Scientist: How does an antibody grip a mostly helical surface where oily side chains, which favor burial, sit among charged ones, which favor water? That is the problem on CtsX, a membrane protein of the Campylobacter transformation system.

The target sequence is: MKIIYFKLLLCLSFMQAIDIENSTYDTALFYEKFILQPNYENALNLAKYFYQNKAYEEAIYWAIEANDFDLEQKEAWLIFINAKLKQGKYEHALKAKNEYEKLLGIDLE

The starting Fv is: VH: QVQLVQSGAEVKKPGSSVKVSCKASGYTGSPNKFNWVRQAPGQGLEWIGQIYTVFGDTNYNAKFQGRVTITVDKSTTTAYMELSSLRSEDTAVYFCAGLRRPSSDPYRDYWGQGTTVTVSS VL: DIQMTQSPSSLSASVGDRVTITCKASQDVFFGLAWYQQKPGKAPKFLIYYANRTAWGVPDRFSGSGSGTDFTLTISSLQPEDFATYFCQQRVFPTHTFGQGTKLEIK

Here is the predicted structure of the unmutated complex.
Amino acid sequence: MKIIYFKLLLCLSFMQAIDIENSTYDTALFYEKFILQPNYENALNLAKYFYQNKAYEEAIYWAIEANDFDLEQKEAWLIFINAKLKQGKYEHALKAKNEYEKLLGIDLE
Amino acid sequence: QVQLVQSGAEVKKPGSSVKVSCKASGYTGSPNKFNWVRQAPGQGLEWIGQIYTVFGDTNYNAKFQGRVTITVDKSTTTAYMELSSLRSEDTAVYFCAGLRRPSSDPYRDYWGQGTTVTVSS
Amino acid sequence: DIQMTQSPSSLSASVGDRVTITCKASQDVFFGLAWYQQKPGKAPKFLIYYANRTAWGVPDRFSGSGSGTDFTLTISSLQPEDFATYFCQQRVFPTHTFGQGTKLEIK
């Protein structure tokens, strides 16, 4: 238990250096952009918006949608992980962190 | 040509559990998401939950939270829905559904044939 | 919870009629609204996604409109095979909520 939380806190320290900017865009505008051009960036912007507004289940949903467009880009993984942490779902966050490190470790090694 | 084939009908007693399977076949990749939907006799559609196969991450309708478990076996491309503590109100046809990726041609759902679960004394 | 309310719950129409069915969401679902057709004893069939885009293989007589909380499915010239129950569903939020359905019957 404590070893798992310590590793997760170290991962959180690394990944929380990535700034998730507060968006001033209306949700309707972001959703319209996604519908007109379904892609990673437009799905990610919905995930960011929901995360900033503490709508963590919605943020996770749209982070997953972004992952369907590009599994390797880090921002959607970070939103998923941080939203799970905010929900107190530490084992789920750790599982996602481990999957992402596996992806990075294969590429780095 | 994606096909979803579900397990056969089941008759269960109250308090027991049921596990319905949904096997995807007919294409080179598995669906990234499986949805489960049920329909009681003469009633509308009720969404039960979804699994995202990459992580095994699930979302459940709050009505079923604590009684439902959705899983996937990626090696056989088979999703499972297990509903415990069955009641007569759980008598329904249970459907699985897959979704094509958003970036493909016009969106296309594909549905299993349905599995009738009857809960009676 | 997001509630989806369809209107009417049933209607009767003749072949060739123009039919409209409405769906109202209890909160903003933007364009994330889908429509399904279901015939007795069959699985639902996807008709419309993103409020107004036609799914694969769906005839041109089916169209969707609306955004936000108010949505409409239109069948421009009713055919014999269109007598079915129609459902709306919001797909913006993690809980995918269905409307209660609209039964379209032959007059």

Colleague: Every structure and binding outcome here is computed, and none is measured. Numbering runs sequentially along each chain. Binder residues carry VH or VL, and unprefixed ones belong to the target.

Scientist: Does the VL Y50W, VL F93R variant enhance binding?

Colleague: No, predicted binding is essentially unaltered, so the start remains the running best. In CDR-L2, tryptophan covers the target's F34 and I35 just as tyrosine does. In CDR-L3, phenylalanine rests against E58, while arginine finds no lasting partner despite its complementary charge.

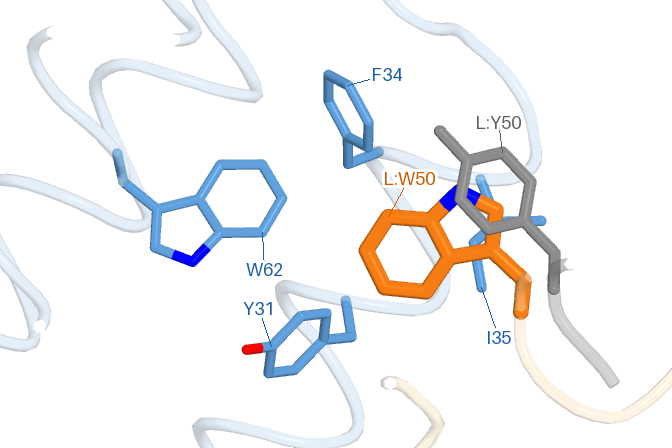
VL Y50W is shown near target Y31, F34, I35 and W62, with the old side chain gray, the new one orange and target residues blue. Each close-up shows one of several predicted models, with close polar atoms joined by dashes; the text goes by what most predictions agree on, which may be fewer bonds.

Scientist: Can VH Y52F, V54Y and F55M together be regarded as beneficial?

Colleague: No, these CDR-H2 replacements look inconsequential in the prediction and are dropped. VH F52 keeps the contact with I64, and VH Y54 reaches L71 and W77, where valine only grazes L71. VH M55 retains W77 and F80 and adds I64, but loses a backbone hydrogen bond to K95. This patch may tolerate several large hydrophobic shapes.

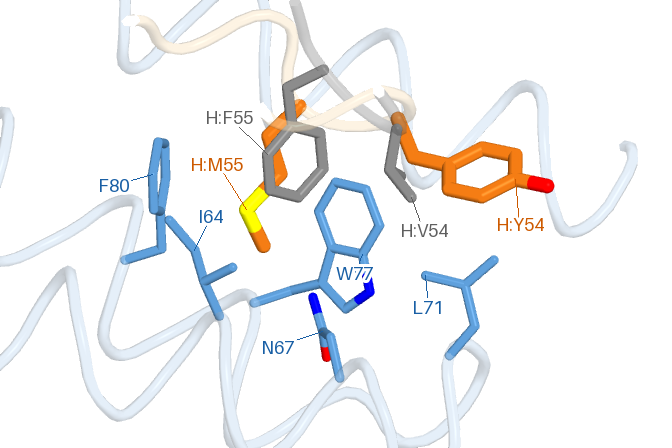
VH F55M and V54Y are shown with target I64, N67, L71, W77 and F80.

Scientist: Can you tell me whether VL G32L improves or worsens binding?

Colleague: It improves predicted binding and becomes the running best. This CDR-L1 glycine scarcely reaches Y31, whereas leucine nestles against Y31 and W62. Covering those rings plausibly outweighs the contacts that VL V92 and VL P94 lose. A salt bridge also appears between framework VH K74 and E99.

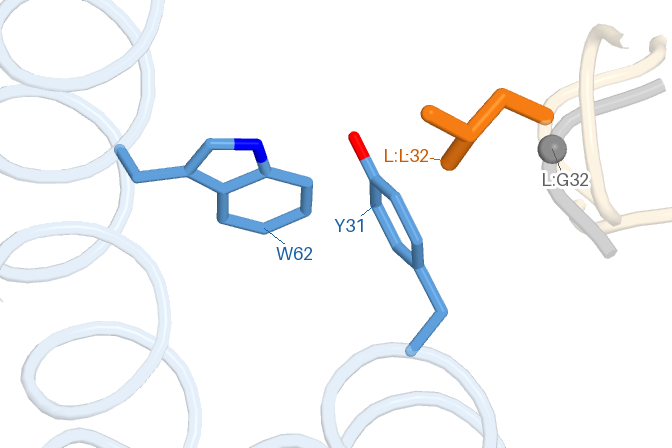
VL G32L is shown with target Y31 and W62.

Scientist: Does VL Y50W alone enhance binding?

Colleague: No, modelled binding stays about level, so tyrosine remains. The larger ring adds P38 to F34 and I35, but the extra contact brings no evident benefit.

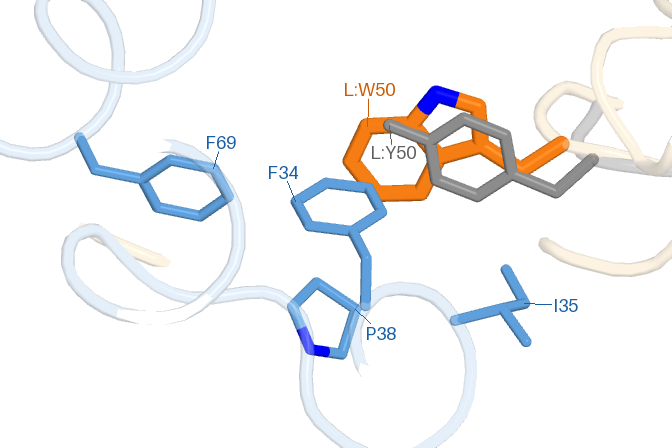
VL Y50W is shown with target F34, I35, P38 and F69.

Scientist: Is VH D57S beneficial for engaging the target?

Colleague: No, it is predicted to be detrimental, and aspartate stays. In CDR-H2, aspartate lies against F80 and forms a salt bridge with K84. The shorter, uncharged serine only brushes both, which may explain the decline in this design.

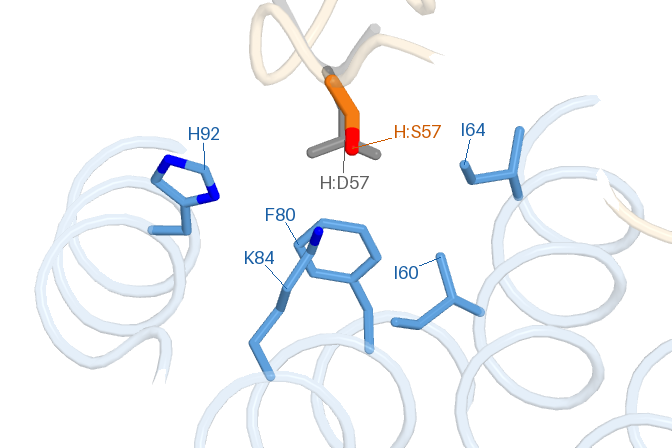
VH D57S is shown with target I60, I64, F80, K84 and H92.

Scientist: Do VH N32K, VL F30K and VL P94N improve or worsen binding?

Colleague: Together they improve it in the prediction, giving a new running best. In CDR-H1, VH K32 only skims D68 and L71, where asparagine hydrogen-bonds to D68. VL K30 keeps Y31 but gives up T27, and VL N94 hydrogen-bonds to E57, which proline hardly reaches. Elsewhere VH Y107 gains a hydrogen bond to D68 as VH K33 loses its salt bridge there. No single replacement can take the credit.

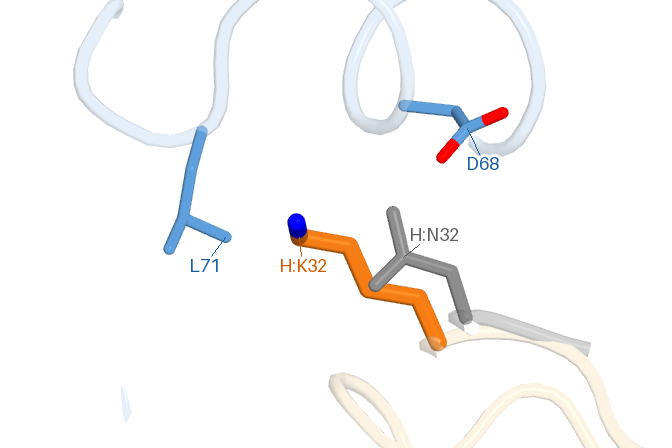
VH N32K is shown with target D68 and L71.

Scientist: Does the VH K32V, Y52K, D105N variant enhance binding?

Colleague: No, predicted binding falls sharply, with no reliable placement of the antibody, so the set is dropped. In the running best, VH K32 and CDR-H3's VH D105 touch the target only lightly, while VH Y52 lies against I64 and hydrogen-bonds to N67. Losing that ring is a plausible cause, but it isn't isolated.

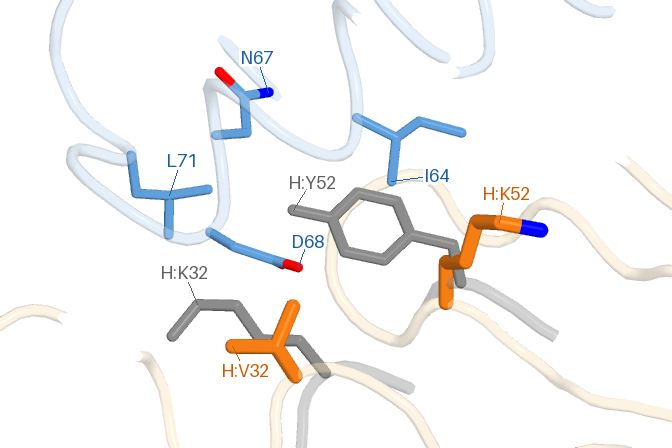
VH Y52K and K32V are shown with target I64, N67, D68 and L71.

Scientist: Can VH V54A be regarded as beneficial?

Colleague: No, the model finds it detrimental, and valine stays. Valine now sits against L71 and W77, while alanine merely grazes W77 and E99. A lone methyl group is probably too small to cover this hydrophobic spot.

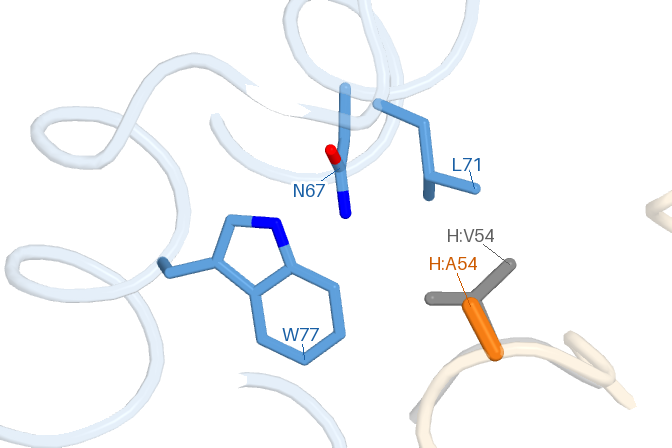
VH V54A is shown with target N67, L71 and W77.

Scientist: Can you tell me whether VH K33I improves or worsens binding?

Colleague: It greatly worsens predicted binding, so lysine stays. This CDR-H1 lysine forms a salt bridge with E65, and isoleucine holds no stable contact. VH Y52 also slips off N67. The acidic site seems to need a positive partner.

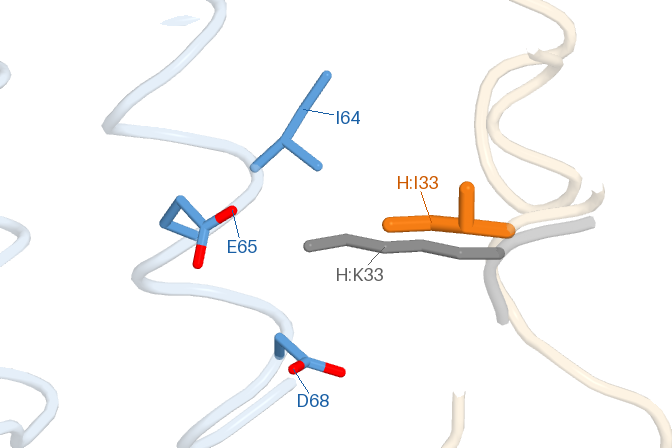
VH K33I is shown with target I64, E65 and D68.

Scientist: Does VH Y107L enhance binding?

Colleague: No, it reduces computed binding and is set aside. The CDR-H3 tyrosine hydrogen-bonds to E65 and D68. Leucine has no hydroxyl to offer those carboxylates and makes no persistent contact, which likely accounts for the loss.

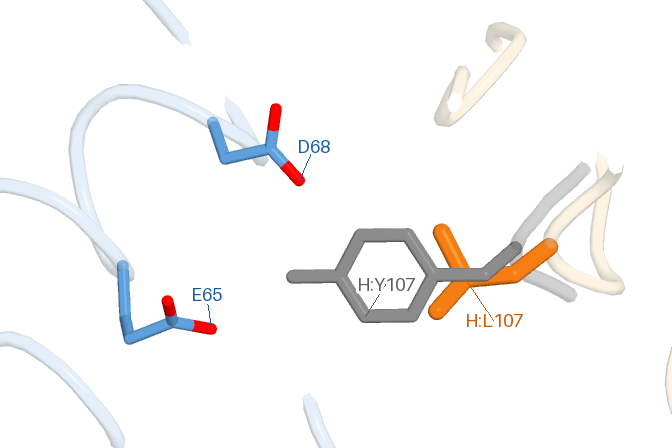
VH Y107L is shown with target E65 and D68.

Scientist: Are VH G56L and VL F93L beneficial together?

Colleague: Yes, the pair is predicted to be beneficial and becomes the running best. The CDR-H2 glycine hardly reaches K95, whereas leucine leans on E99, and VH V54 lets go of L71. VL L93 keeps phenylalanine's contacts with E58 and Y61. The added packing may help, but the two effects can't be separated.

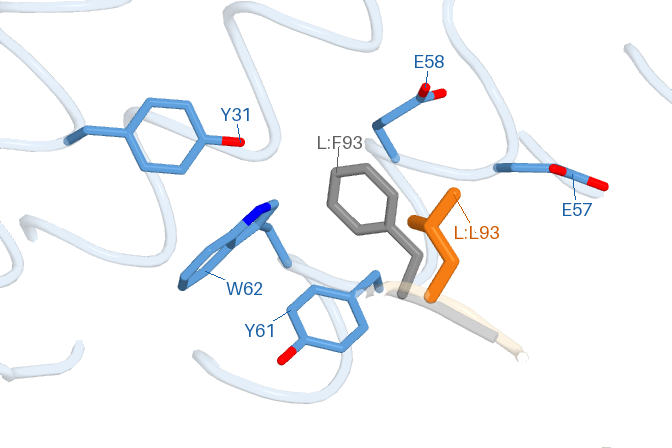
VL F93L is shown with target Y31, E57, E58, Y61 and W62.

Scientist: Does VL R91S improve or worsen binding?

Colleague: It improves modelled binding and is carried forward. Both side chains in CDR-L3 only brush Y61, so direct contacts don't explain the gain. Nearby VL L93 picks up E57, so perhaps the smaller residue lets the loop settle differently.

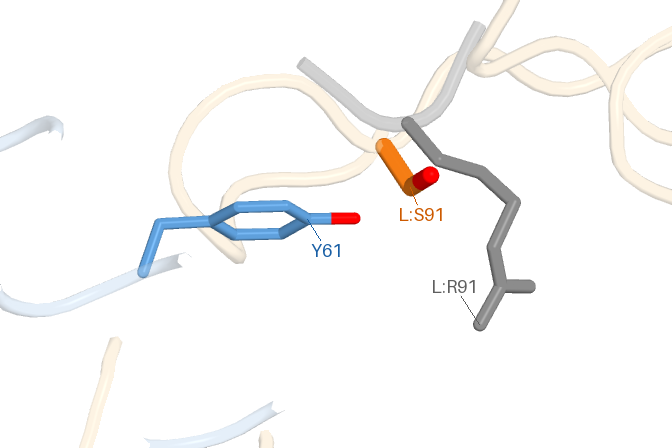
VL R91S is shown with target Y61.

Scientist: Does the VH V54R variant enhance binding?

Colleague: No, it reduces predicted binding, and valine stays. Arginine reaches L71 as well as valine's partner W77, but VH Y52 loses contact with D68. Placing a charge against hydrophobic side chains may cost more than the added reach returns.

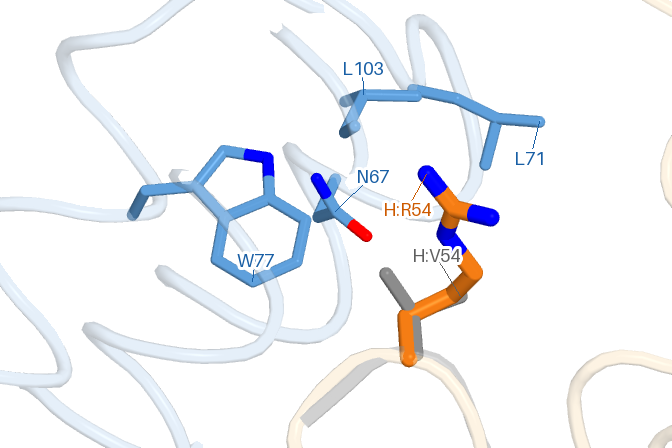
VH V54R is shown with target N67, L71, W77 and L103.

Scientist: Can VH D57G be regarded as beneficial?

Colleague: No, it is strongly detrimental in the prediction and is dropped. Aspartate now touches I64 and F80 and pairs with K84, while glycine retains only a glancing contact with F80. Removing the side chain may also loosen CDR-H2, since VH Y52 loses D68.

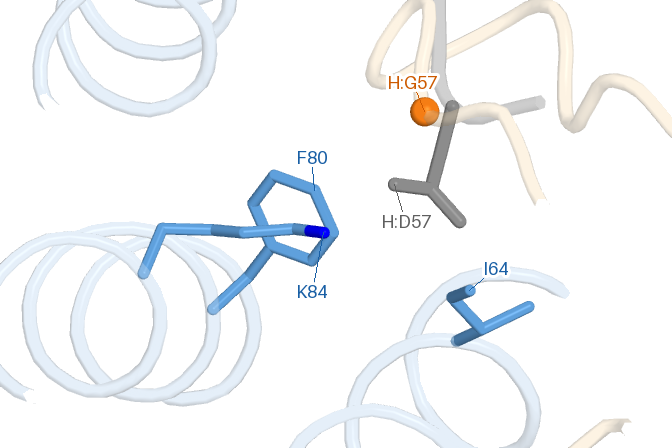
VH D57G is shown with target I64, F80 and K84.

Scientist: Can you tell me whether VH F55R, VL Y50A and VL S91Y improve or worsen binding?

Colleague: They worsen predicted binding severely, leaving no trustworthy bound arrangement, so none is kept. In the running best, VH F55 sits among I64, N67, W77 and F80, VL Y50 touches F34 and hydrogen-bonds to E65, and VL S91 skims Y61. A buried charge, a lost ring or added bulk could each be responsible.

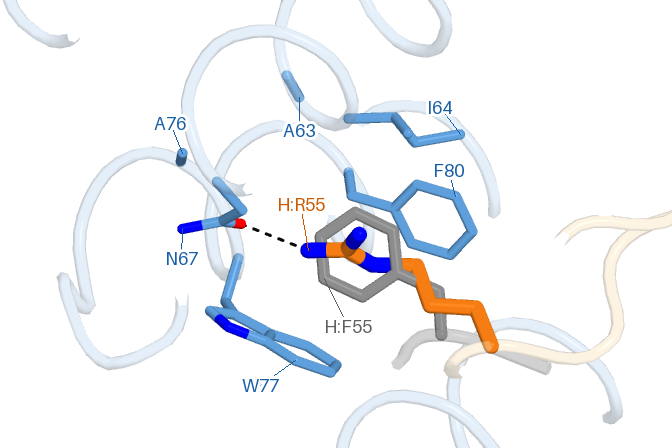
VH F55R is shown with target A63, I64, N67, A76, W77 and F80.

Scientist: Does the VH F55V, VL Y50M variant enhance binding?

Colleague: No, computed binding is much weaker, and both aromatics stay. VH V55 keeps W77 and F80 but trades I64 and N67 for A96 and E99. VL M50 touches F34 and W62 without the hydrogen bond to E65. VH K32 also loses the bonds it now makes to D68. Hydrophobicity alone seems insufficient, though either replacement could be at fault.

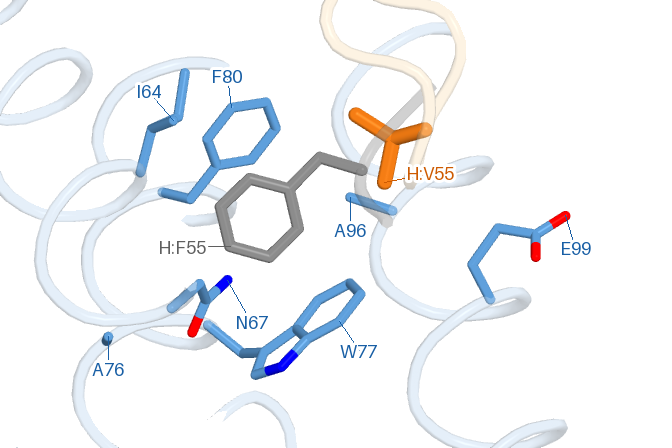
VH F55V is shown with target I64, N67, A76, W77, F80, A96 and E99.

Scientist: Are VH K33D and VL S91E beneficial for engagement?

Colleague: No, the pair is predicted to be very detrimental and is dropped. VH D33 loses the E65 salt bridge and finds no stable partner, while VL E91, like serine, only grazes Y61. VH Y52 also parts from N67. Repulsion by E65 is plausible and fits the isoleucine result, though VL E91 may contribute.

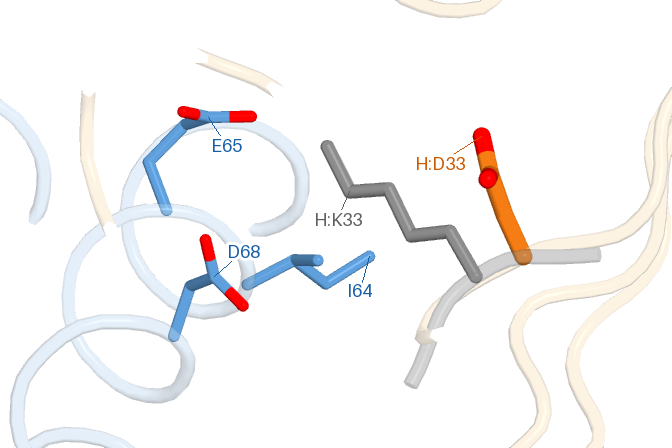
VH K33D is shown with target I64, E65 and D68.

Scientist: On the current running best, does VH D57S improve or worsen binding?

Colleague: Neither; the prediction looks neutral, and aspartate stays. Serine loses I64 and the K84 salt bridge but now rests against F80. It only brushed F80 in the earlier serine design, as glycine does, so holding that contact may matter more than the charge.

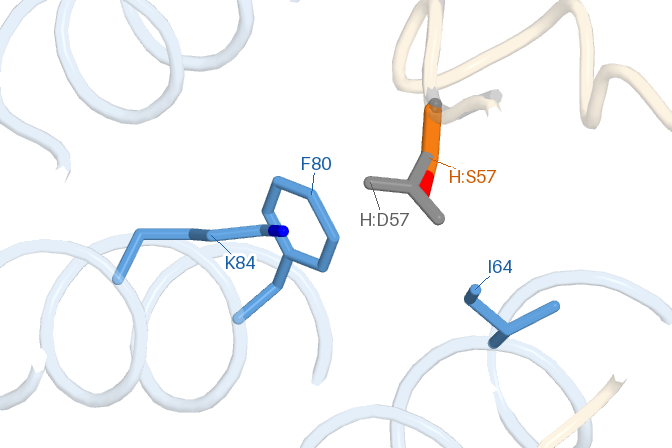
VH D57S is shown with target I64, F80 and K84.

Scientist: Which design is best overall?

Colleague: The one carrying VH N32K and G56L with VL F30K, G32L, R91S, F93L and P94N. It is predicted to bind far better than the start, with a confidently modelled interface.

Its sequence is: VH: QVQLVQSGAEVKKPGSSVKVSCKASGYTGSPKKFNWVRQAPGQGLEWIGQIYTVFLDTNYNAKFQGRVTITVDKSTTTAYMELSSLRSEDTAVYFCAGLRRPSSDPYRDYWGQGTTVTVSS VL: DIQMTQSPSSLSASVGDRVTITCKASQDVKFLLAWYQQKPGKAPKFLIYYANRTAWGVPDRFSGSGSGTDFTLTISSLQPEDFATYFCQQSVLNTHTFGQGTKLEIK

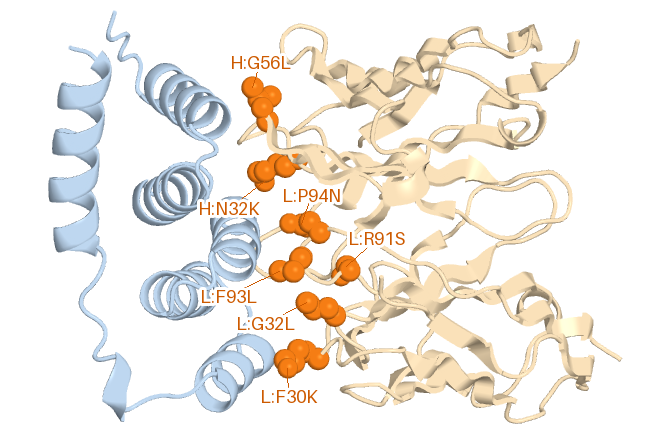
The whole final complex is shown with the target pale blue, the binder pale orange and side chains that differ from the start as orange spheres.

Scientist: So what does this target want from a binder?

Colleague: The predictions favor positive charges and hydrogen-bond donors facing E65 and D68. VH K33 and VH Y107 have the clearest support, joined in the final model by VH K32 and VH R101.

Around I64, W77 and F80, they favor the rings of VH Y52 and VH F55, an uncharged side chain larger than alanine at VH 54, and one that holds F80 at VH 57, where aspartate also pairs with K84. Along Y31, F34, I35, Y61 and W62, they favor VL F31, leucine over glycine at VL 32, and an aromatic at VL 50. Serine is preferred to arginine at VL 91.

They disfavor removing the positive charge at VH 33 or the tyrosine at VH 107, arginine at VH 54, and glycine at VH 57. Extra contacts alone don't ensure better predicted binding; the chemistry has to suit the patch.